Client: The target is a bacterial calcineurin-like phosphoesterase domain-containing protein, possibly just one domain of it: MIHRLIIYGDIHGCYDELISLRKKINPQDNDIEVCVGDIITKGKDSIKTLDFIIENNIKSVLGNHEDKIIRYLNHKKSNKKNPIVLDEDEQNIVDNLSQTHKEFLENLSLFMRFGDIMIVHGGVQNHMNLDDLAKKDYQKILRMRYLDQDGNYLTLGQENENSLFWADVYDGNQGFVVYGHQWFKEAKIDKFAIGVDTGCVYGNKLSAVIFKDNNFYIESCICK

The starting design is a 63-residue minibinder: MISDDEDDILAIFEVRKDGKEYTIIVMLEDGERIATVSSEEDVYDFSFEDLKEFLSKVREILR

Computed backbone of the complex, before any changes:
């Protein structure tokens, strides 16, 4: 029996902040801990963060930054030029990944379900069925932000003042969604979704949503 | 909003050829244009600099 479901927003290598937040939450053996993806990149301690996540049996869905690293690693196995271009931070991460890290990353799922709660990195559109997801929609799950007024995915550069944030119009057909990717100053609480990325790597705060006894609350710690 | 304005989907295409369905996703990642062409059986990734190169590589994959 699960006591609490604890879901962390985008960590991005902010190891010290993760430790501080987790101490405040004080997870127990019958709690489940899950990350919304983007465990790595941008922050200073991606490898330490991965070590901690793995050592403590914390689960995660796939983020777009992990997806990029996985695609890079897959292409590295061939003798062909790698089409995936890494920046300096990403190159340093790859150079320091252990086999255990690679296995953890390669086994990340696009989504996870816990009862009526669905965890994804970016978001969903109302027409989607994640149990039978079209290939064209895979990258949308990782990168979701804005939709047009008809509910269609807006590609880069097509956003305008009439654009809709997906969680504002999500109808709940796939359950209650907890997500990251797009950060907010405070956790974004909607009828059928909670955005838990509060921009730790940008100096705001690291947040988690905790579900217990059919209720939830937010815990946070200040980030530097 | 401040963050990953250079990391997103630029275009999505669906192509049918000889009864086989392909999905082509074009992304911008850290200023690089990456295309993924996928079917039930295979996945091909490539970088490209312009539309002409993109179309040439897609034609080769779908040949």
């Amino acid at each position: 029996m699960i006591h609490r479901l604890i879901i962390y927003g985008d960590i991005h290598g902010c190891y010290d902040e993760l430790i501080s937040l987790r101490k405040k939450i004080n997870p127990q053996d019958n709690d489940i801990e899950v990350c919304v993806g983007d465990i790595i990149t941008k922050g200073k301690d991606s490898i330490k963060t991965l070590d901690f996540i793995i050592e403590n049996n914390i689960k995660s869905v796939l983020g777009n930054h992990e997806d990029k690293i996985i695609r890079y690693l897959n292409h590295k196995k061939s003798n062909k030029k790698n089409p995936i271009v890494l920046d300096e931070d990403e190159q340093n991460i790859v150079d320091n990944l252990s086999q255990t890290h690679k296995e953890f990353l390669e086994n990340l799922s696009l989504f996870m379900r816990f009862g009526d709660i669905m965890i994804v990195h970016g978001g969903v559109q109302n027409h989607m069925n994640l149990d039978d997801l079209a290939k064209k929609d895979y990258q949308k799950i990782l990168r979701m932000r804005y939709l047009d007024q008809d509910g269609n995915y807006l590609t880069l550069g097509q956003e305008n003042e009439n654009s809709l944030f997906w969680a504002d119009v999500y109808d709940g057909n796939q359950g209650f969604v907890v997500y990251g990717h797009q950060w907010f100053k405070e956790a974004k609480i909607d009828k059928f979704a909670i955005g838990v990325d509060t921009g730790c790597v940008y100096g705001n705060k690291l947040s988690a949503v905790i579900f217990k006894d059919n209720n939830f609350y937010i815990e946070s710690c200040i980030c530097k | 909003m401040i963050s990953d304005d250079e990391d997103d989907i630029l275009a999505i295409f669906e192509v049918r050829k000889d009864g086989k369905e392909y999905t082509i996703i074009v992304m911008l990642e850290d200023g690089e244009r990456i295309a993924t062409v996928s079917s039930e059986e295979d996945v091909y990734d490539f970088s490209f600099e312009d539309l002409k190169e993109f179309l040439s590589k897609v034609r080769e994959i779908l040949r």

How does it sit?

Consultant: All structures and binding effects here are computed predictions rather than measurements. The binder docks mainly through its strands. Its Ile9 rests against target Gln139, Lys140 and Tyr153 and makes a backbone hydrogen bond with target Leu156, which binder Leu10 and Leu28 also touch. Binder Asp4, Glu14, Glu29 and Asp30 form salt bridges with target lysines and arginines.

Client: What does Ile9Asn do to those first-strand contacts?

Consultant: This mutant is a far poorer predicted binder and is dropped. It cannot be placed reliably, so its contacts are unknown. Polar asparagine probably cannot replace isoleucine's hydrophobic packing.

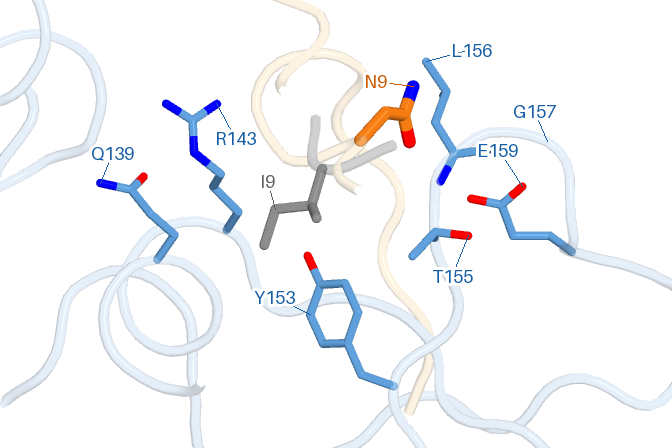
Ile9Asn laid onto the starting pose near target Gln139, Tyr153 and Leu156, with the old side chain gray, the new orange and target residues blue. Each close-up shows one of several predicted models, with close polar atoms joined by dashes; some don't hold up in repeat predictions, and the text doesn't count them.

Client: On the same strand, Ile12 grazes target Lys136 and Lys140. What about Ile12Met?

Consultant: Predicted binding is about the same, so the parent sequence, the best design so far, stays. Methionine lies against target Lys140 and Tyr153, but that extra contact apparently adds little.

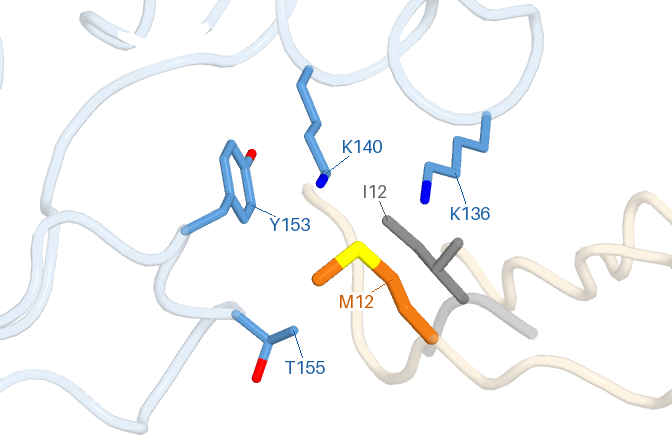
Ile12Met near target Lys136, Lys140 and Tyr153.

Client: And Met27Leu, where the second strand meets target Gln139 and Arg143?

Consultant: That gives a better predicted binder, which becomes the parent sequence. Leucine touches the same two residues, so the contacts don't explain the gain.

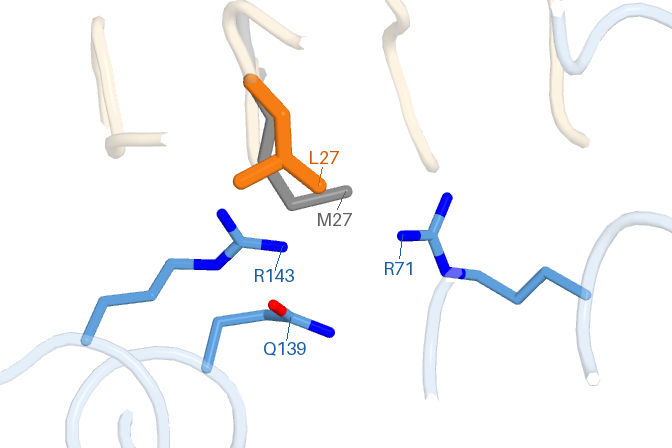
Met27Leu near target Arg71, Gln139 and Arg143.

Client: Binder loop residue Glu6 leans on target Arg145. How does Glu6Asp fare?

Consultant: It is a comparable predicted binder and isn't kept. Aspartate forms a salt bridge with that arginine, perhaps worth little in a flexible loop.

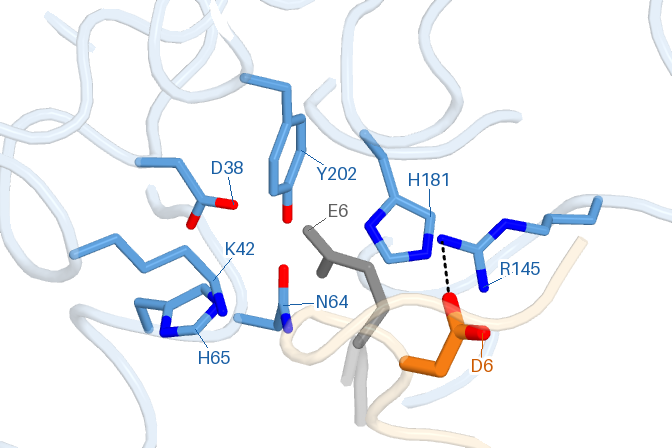
Glu6Asp near target Lys42, His65 and Arg145.

Client: In the fourth strand, Asp45 hydrogen-bonds to target His75 and touches target Pro83. What comes of Asp45Gln?

Consultant: Predicted binding hardly moves, and aspartate stays. Glutamine keeps the hydrogen bond but loses the packing, while binder Asp7 gains a salt bridge with target Arg143. These shifts may offset each other.

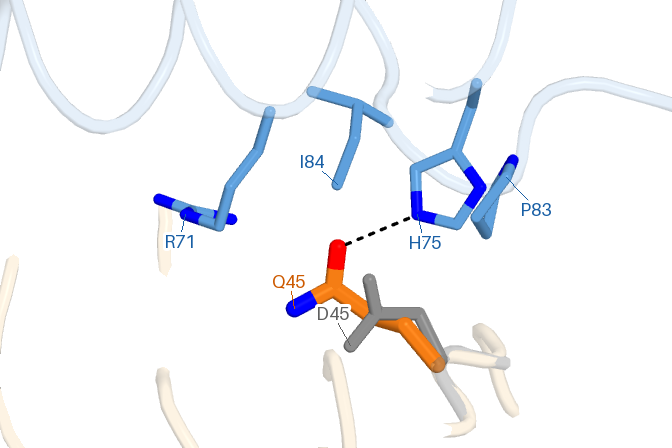
Asp45Gln near target His75 and Pro83.

Client: What about Asp45Glu, at that same contact with target His75?

Consultant: The mutant is a better predicted binder and is carried forward. Glutamate keeps the hydrogen bond and adds a salt bridge with target Arg71, though binder Ile9 loses contact with target Arg143. A longer acid may reach both partners more comfortably.

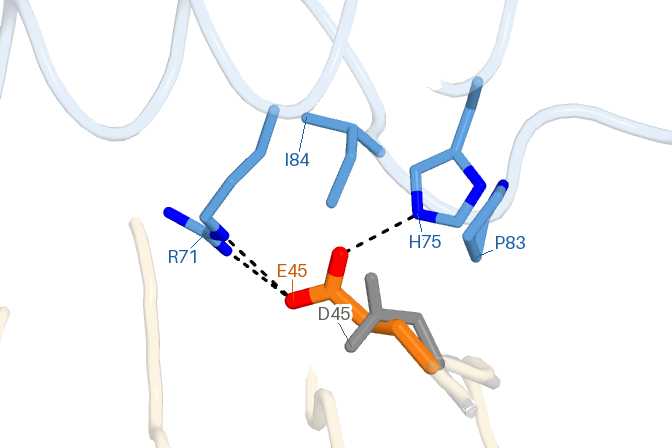
Asp45Glu near target Arg71 and His75.

Client: Suppose Asp30Glu, Glu45Asp and Phe46Leu come together. Loop residue Asp30 pairs with target Lys68, Glu45 holds target Arg71 and His75, and Phe46 brushes target Pro83.

Consultant: The result is neither a better nor a poorer predicted binder, and none is kept. Glu30 retains its salt bridge and hydrogen-bonds to target His65, but remains near the like charge of target Glu90. Leu46 still only brushes the proline. Asp45 reaches target Arg71 here too, so that bridge doesn't require glutamate. Other contacts come and go, and the individual effects cannot be separated.

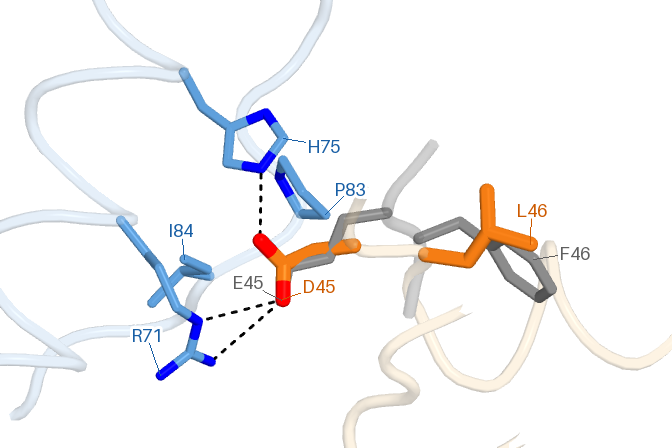
Glu45Asp and Phe46Leu near target Arg71, His75 and Pro83.

Client: Binder Asp5, in a loop, has no lasting target contact. Does Asp5Leu matter?

Consultant: Expected binding stays level, and the parent sequence stands. Leucine only skims target Leu156, probably burying too little surface to help.

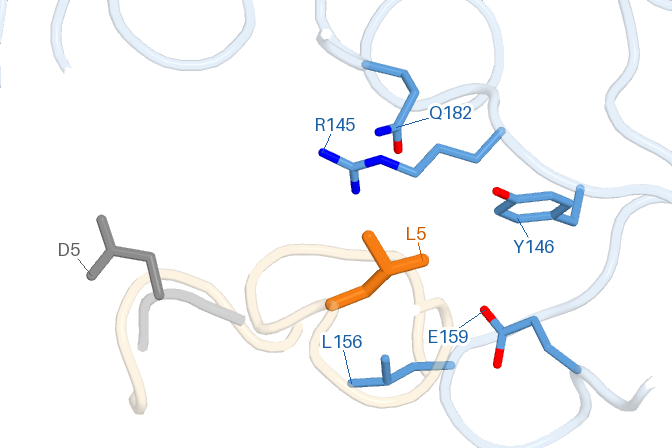
Asp5Leu near target Tyr146 and Leu156, with the old binder laid onto the new pose.

Client: What if Leu27Met restores methionine against target Gln139 and Arg143?

Consultant: It makes a similar predicted binder, so leucine stays. Both contacts persist, and binder Ile34 gains one with target Ile84. Leucine's earlier advantage may depend on the surrounding sequence.

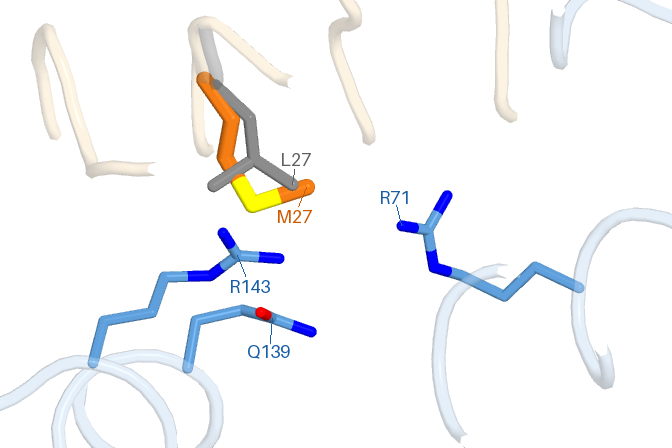
Leu27Met near target Gln139 and Arg143.

Client: Second-strand Glu29 bridges target Arg71 and Arg143, touches target Lys68 and sits near target Asp67. What does Glu29Ser do?

Consultant: Predicted binding is about unchanged, and the change isn't adopted. Serine loses both bridges and scarcely reaches the lysine, while binder Leu27 leaves target Gln139. Relief from the nearby aspartate's repulsion may compensate, as may new contacts from binder Asp4 to target Lys42 and Tyr202.

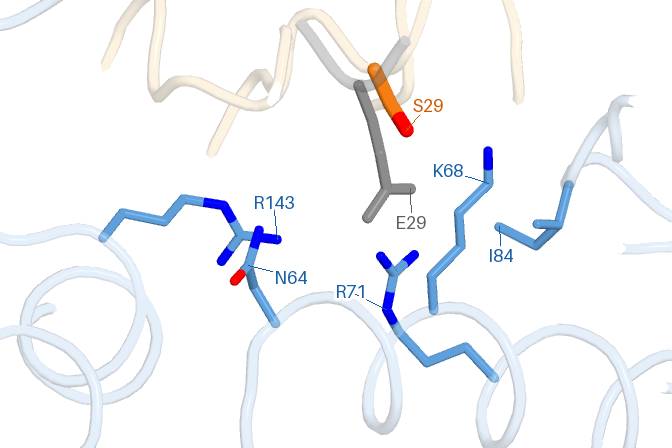
Glu29Ser near target Lys68, Arg71 and Arg143.

Client: How about Leu27Met, Leu28Met and Glu32Asn together? Leu27 meets target Gln139 and Arg143, Leu28 meets target Leu156, and third-strand Glu32 meets target Val85.

Consultant: Together they make a better predicted binder, and all three enter the parent sequence. Each keeps its partners, so the contacts offer no explanation. Leu27Met alone is neutral, which suggests the other changes or the combination are responsible.

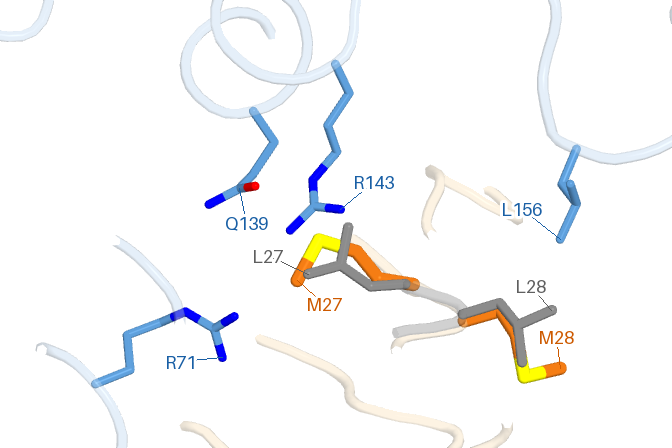
Leu27Met and Leu28Met near target Gln139, Arg143 and Leu156.

Client: And Glu6Asp, Leu10Tyr and Ile34Ala? Glu6 and first-strand Leu10 now lie against target Leu156, and third-strand Ile34 against target Ile84.

Consultant: This is a far poorer predicted binder, and it is discarded. Asp6 has no lasting contact, Tyr10 only grazes target Thr155 and Leu156, and Ala34 just brushes target Arg71. Binder Asp7 gains polar contacts with target Lys42, His65 and His181. Lost hydrophobic packing probably outweighs these, though no single change can be blamed.

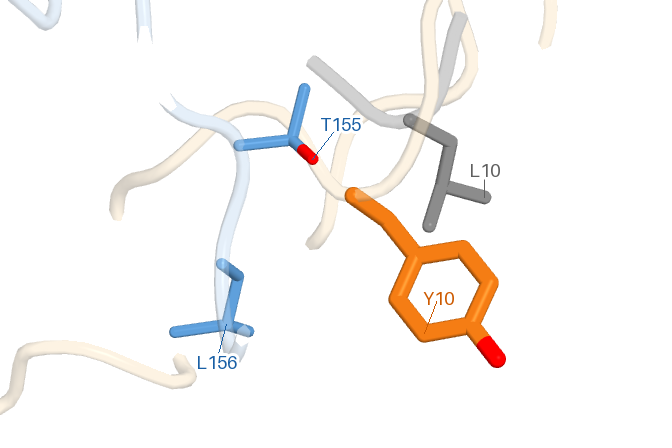
Leu10Tyr near target Thr155 and Leu156.

Client: Fourth-strand Ser47 rests on target Pro83. What follows from Ser47Ala?

Consultant: The mutant is an equivalent predicted binder, so serine remains. Alanine makes the same contact, suggesting the hydroxyl contributes little.

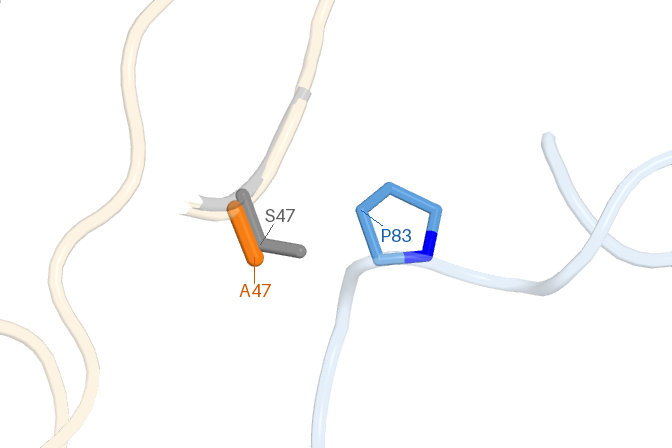
Ser47Ala beside target Pro83.

Client: Second-strand Ile25 touches target Lys136. What about Ile25Val?

Consultant: A better predicted binder results, and it becomes the parent sequence. Valine makes only a glancing contact with target Gln139, so the contacts don't account for the gain. A smaller side chain that still favors strands may let its neighbors settle.

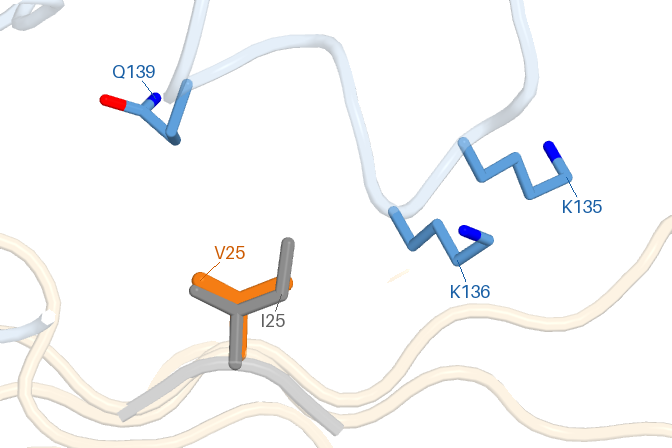
Ile25Val near target Lys135, Lys136 and Gln139.

Client: What happens with Ala11Pro, Met28Glu and Ser47Val? First-strand Ala11 skims target Thr155, Met28 meets target Leu156, and Ser47 meets target Pro83.

Consultant: They yield a far poorer predicted binder and are dropped. Val47 keeps its contact, but Pro11 and Glu28 have no stable ones. Target Leu156 loses binder Leu10 and the backbone bond to binder Ile9, though it gains a hydrogen bond from binder Asp8. Binder Met27 also leaves target Arg143. Proline may distort the strand, and glutamate is probably ill-suited to facing leucine, but neither effect is isolated.

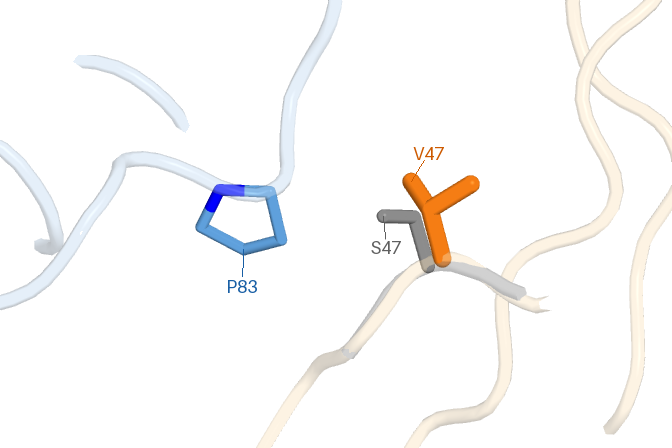
Ser47Val beside target Pro83.

Client: Which design comes out best overall?

Consultant: It carries Ile25Val, Leu28Met, Glu32Asn and Asp45Glu, with position 27 back at methionine: MISDDEDDILAIFEVRKDGKEYTIVVMMEDGNRIATVSSEEDVYEFSFEDLKEFLSKVREILR

It is a far better predicted binder than the starting design, and its interface is modelled with confidence.

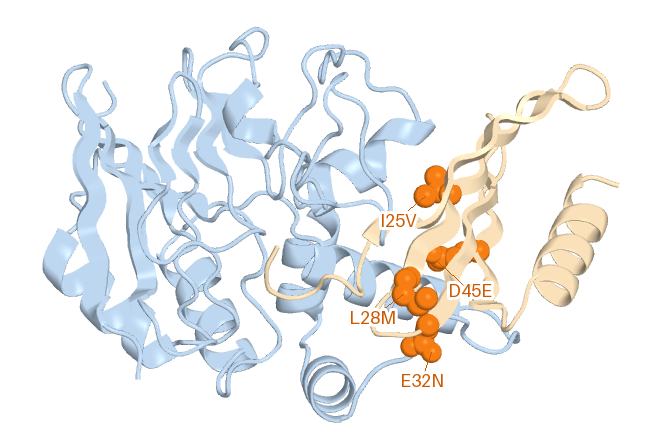
The whole final complex, with the target pale blue, the binder pale orange and side chains that differ from the start as orange spheres.

Client: What does this target want from a binder?

Consultant: The predictions favor a hydrophobic center on an undistorted first strand. Binder Ile9 sits against target Gln139, Lys140 and Tyr153, with its backbone bonded to target Leu156. Binder Leu10 and Met28 cover that leucine, and methionine or leucine at binder position 27 meets target Gln139 and Arg143. Valine is preferred to isoleucine at binder position 25.

Around this center, binder acids face a basic surface. Glutamate is favored at position 45, reaching target Arg71 and His75. Binder Asp4 and Asp30 pair with target Lys42 and Lys68, while the bridges from binder Glu29 appear replaceable.

The predictions argue against asparagine at binder position 9. Less certainly, since these changes come in groups, they also disfavor tyrosine at 10, proline at 11, an acid at 28 and alanine at 34. Extra loop contacts bring little predicted gain and do not appear to make up for lost central packing.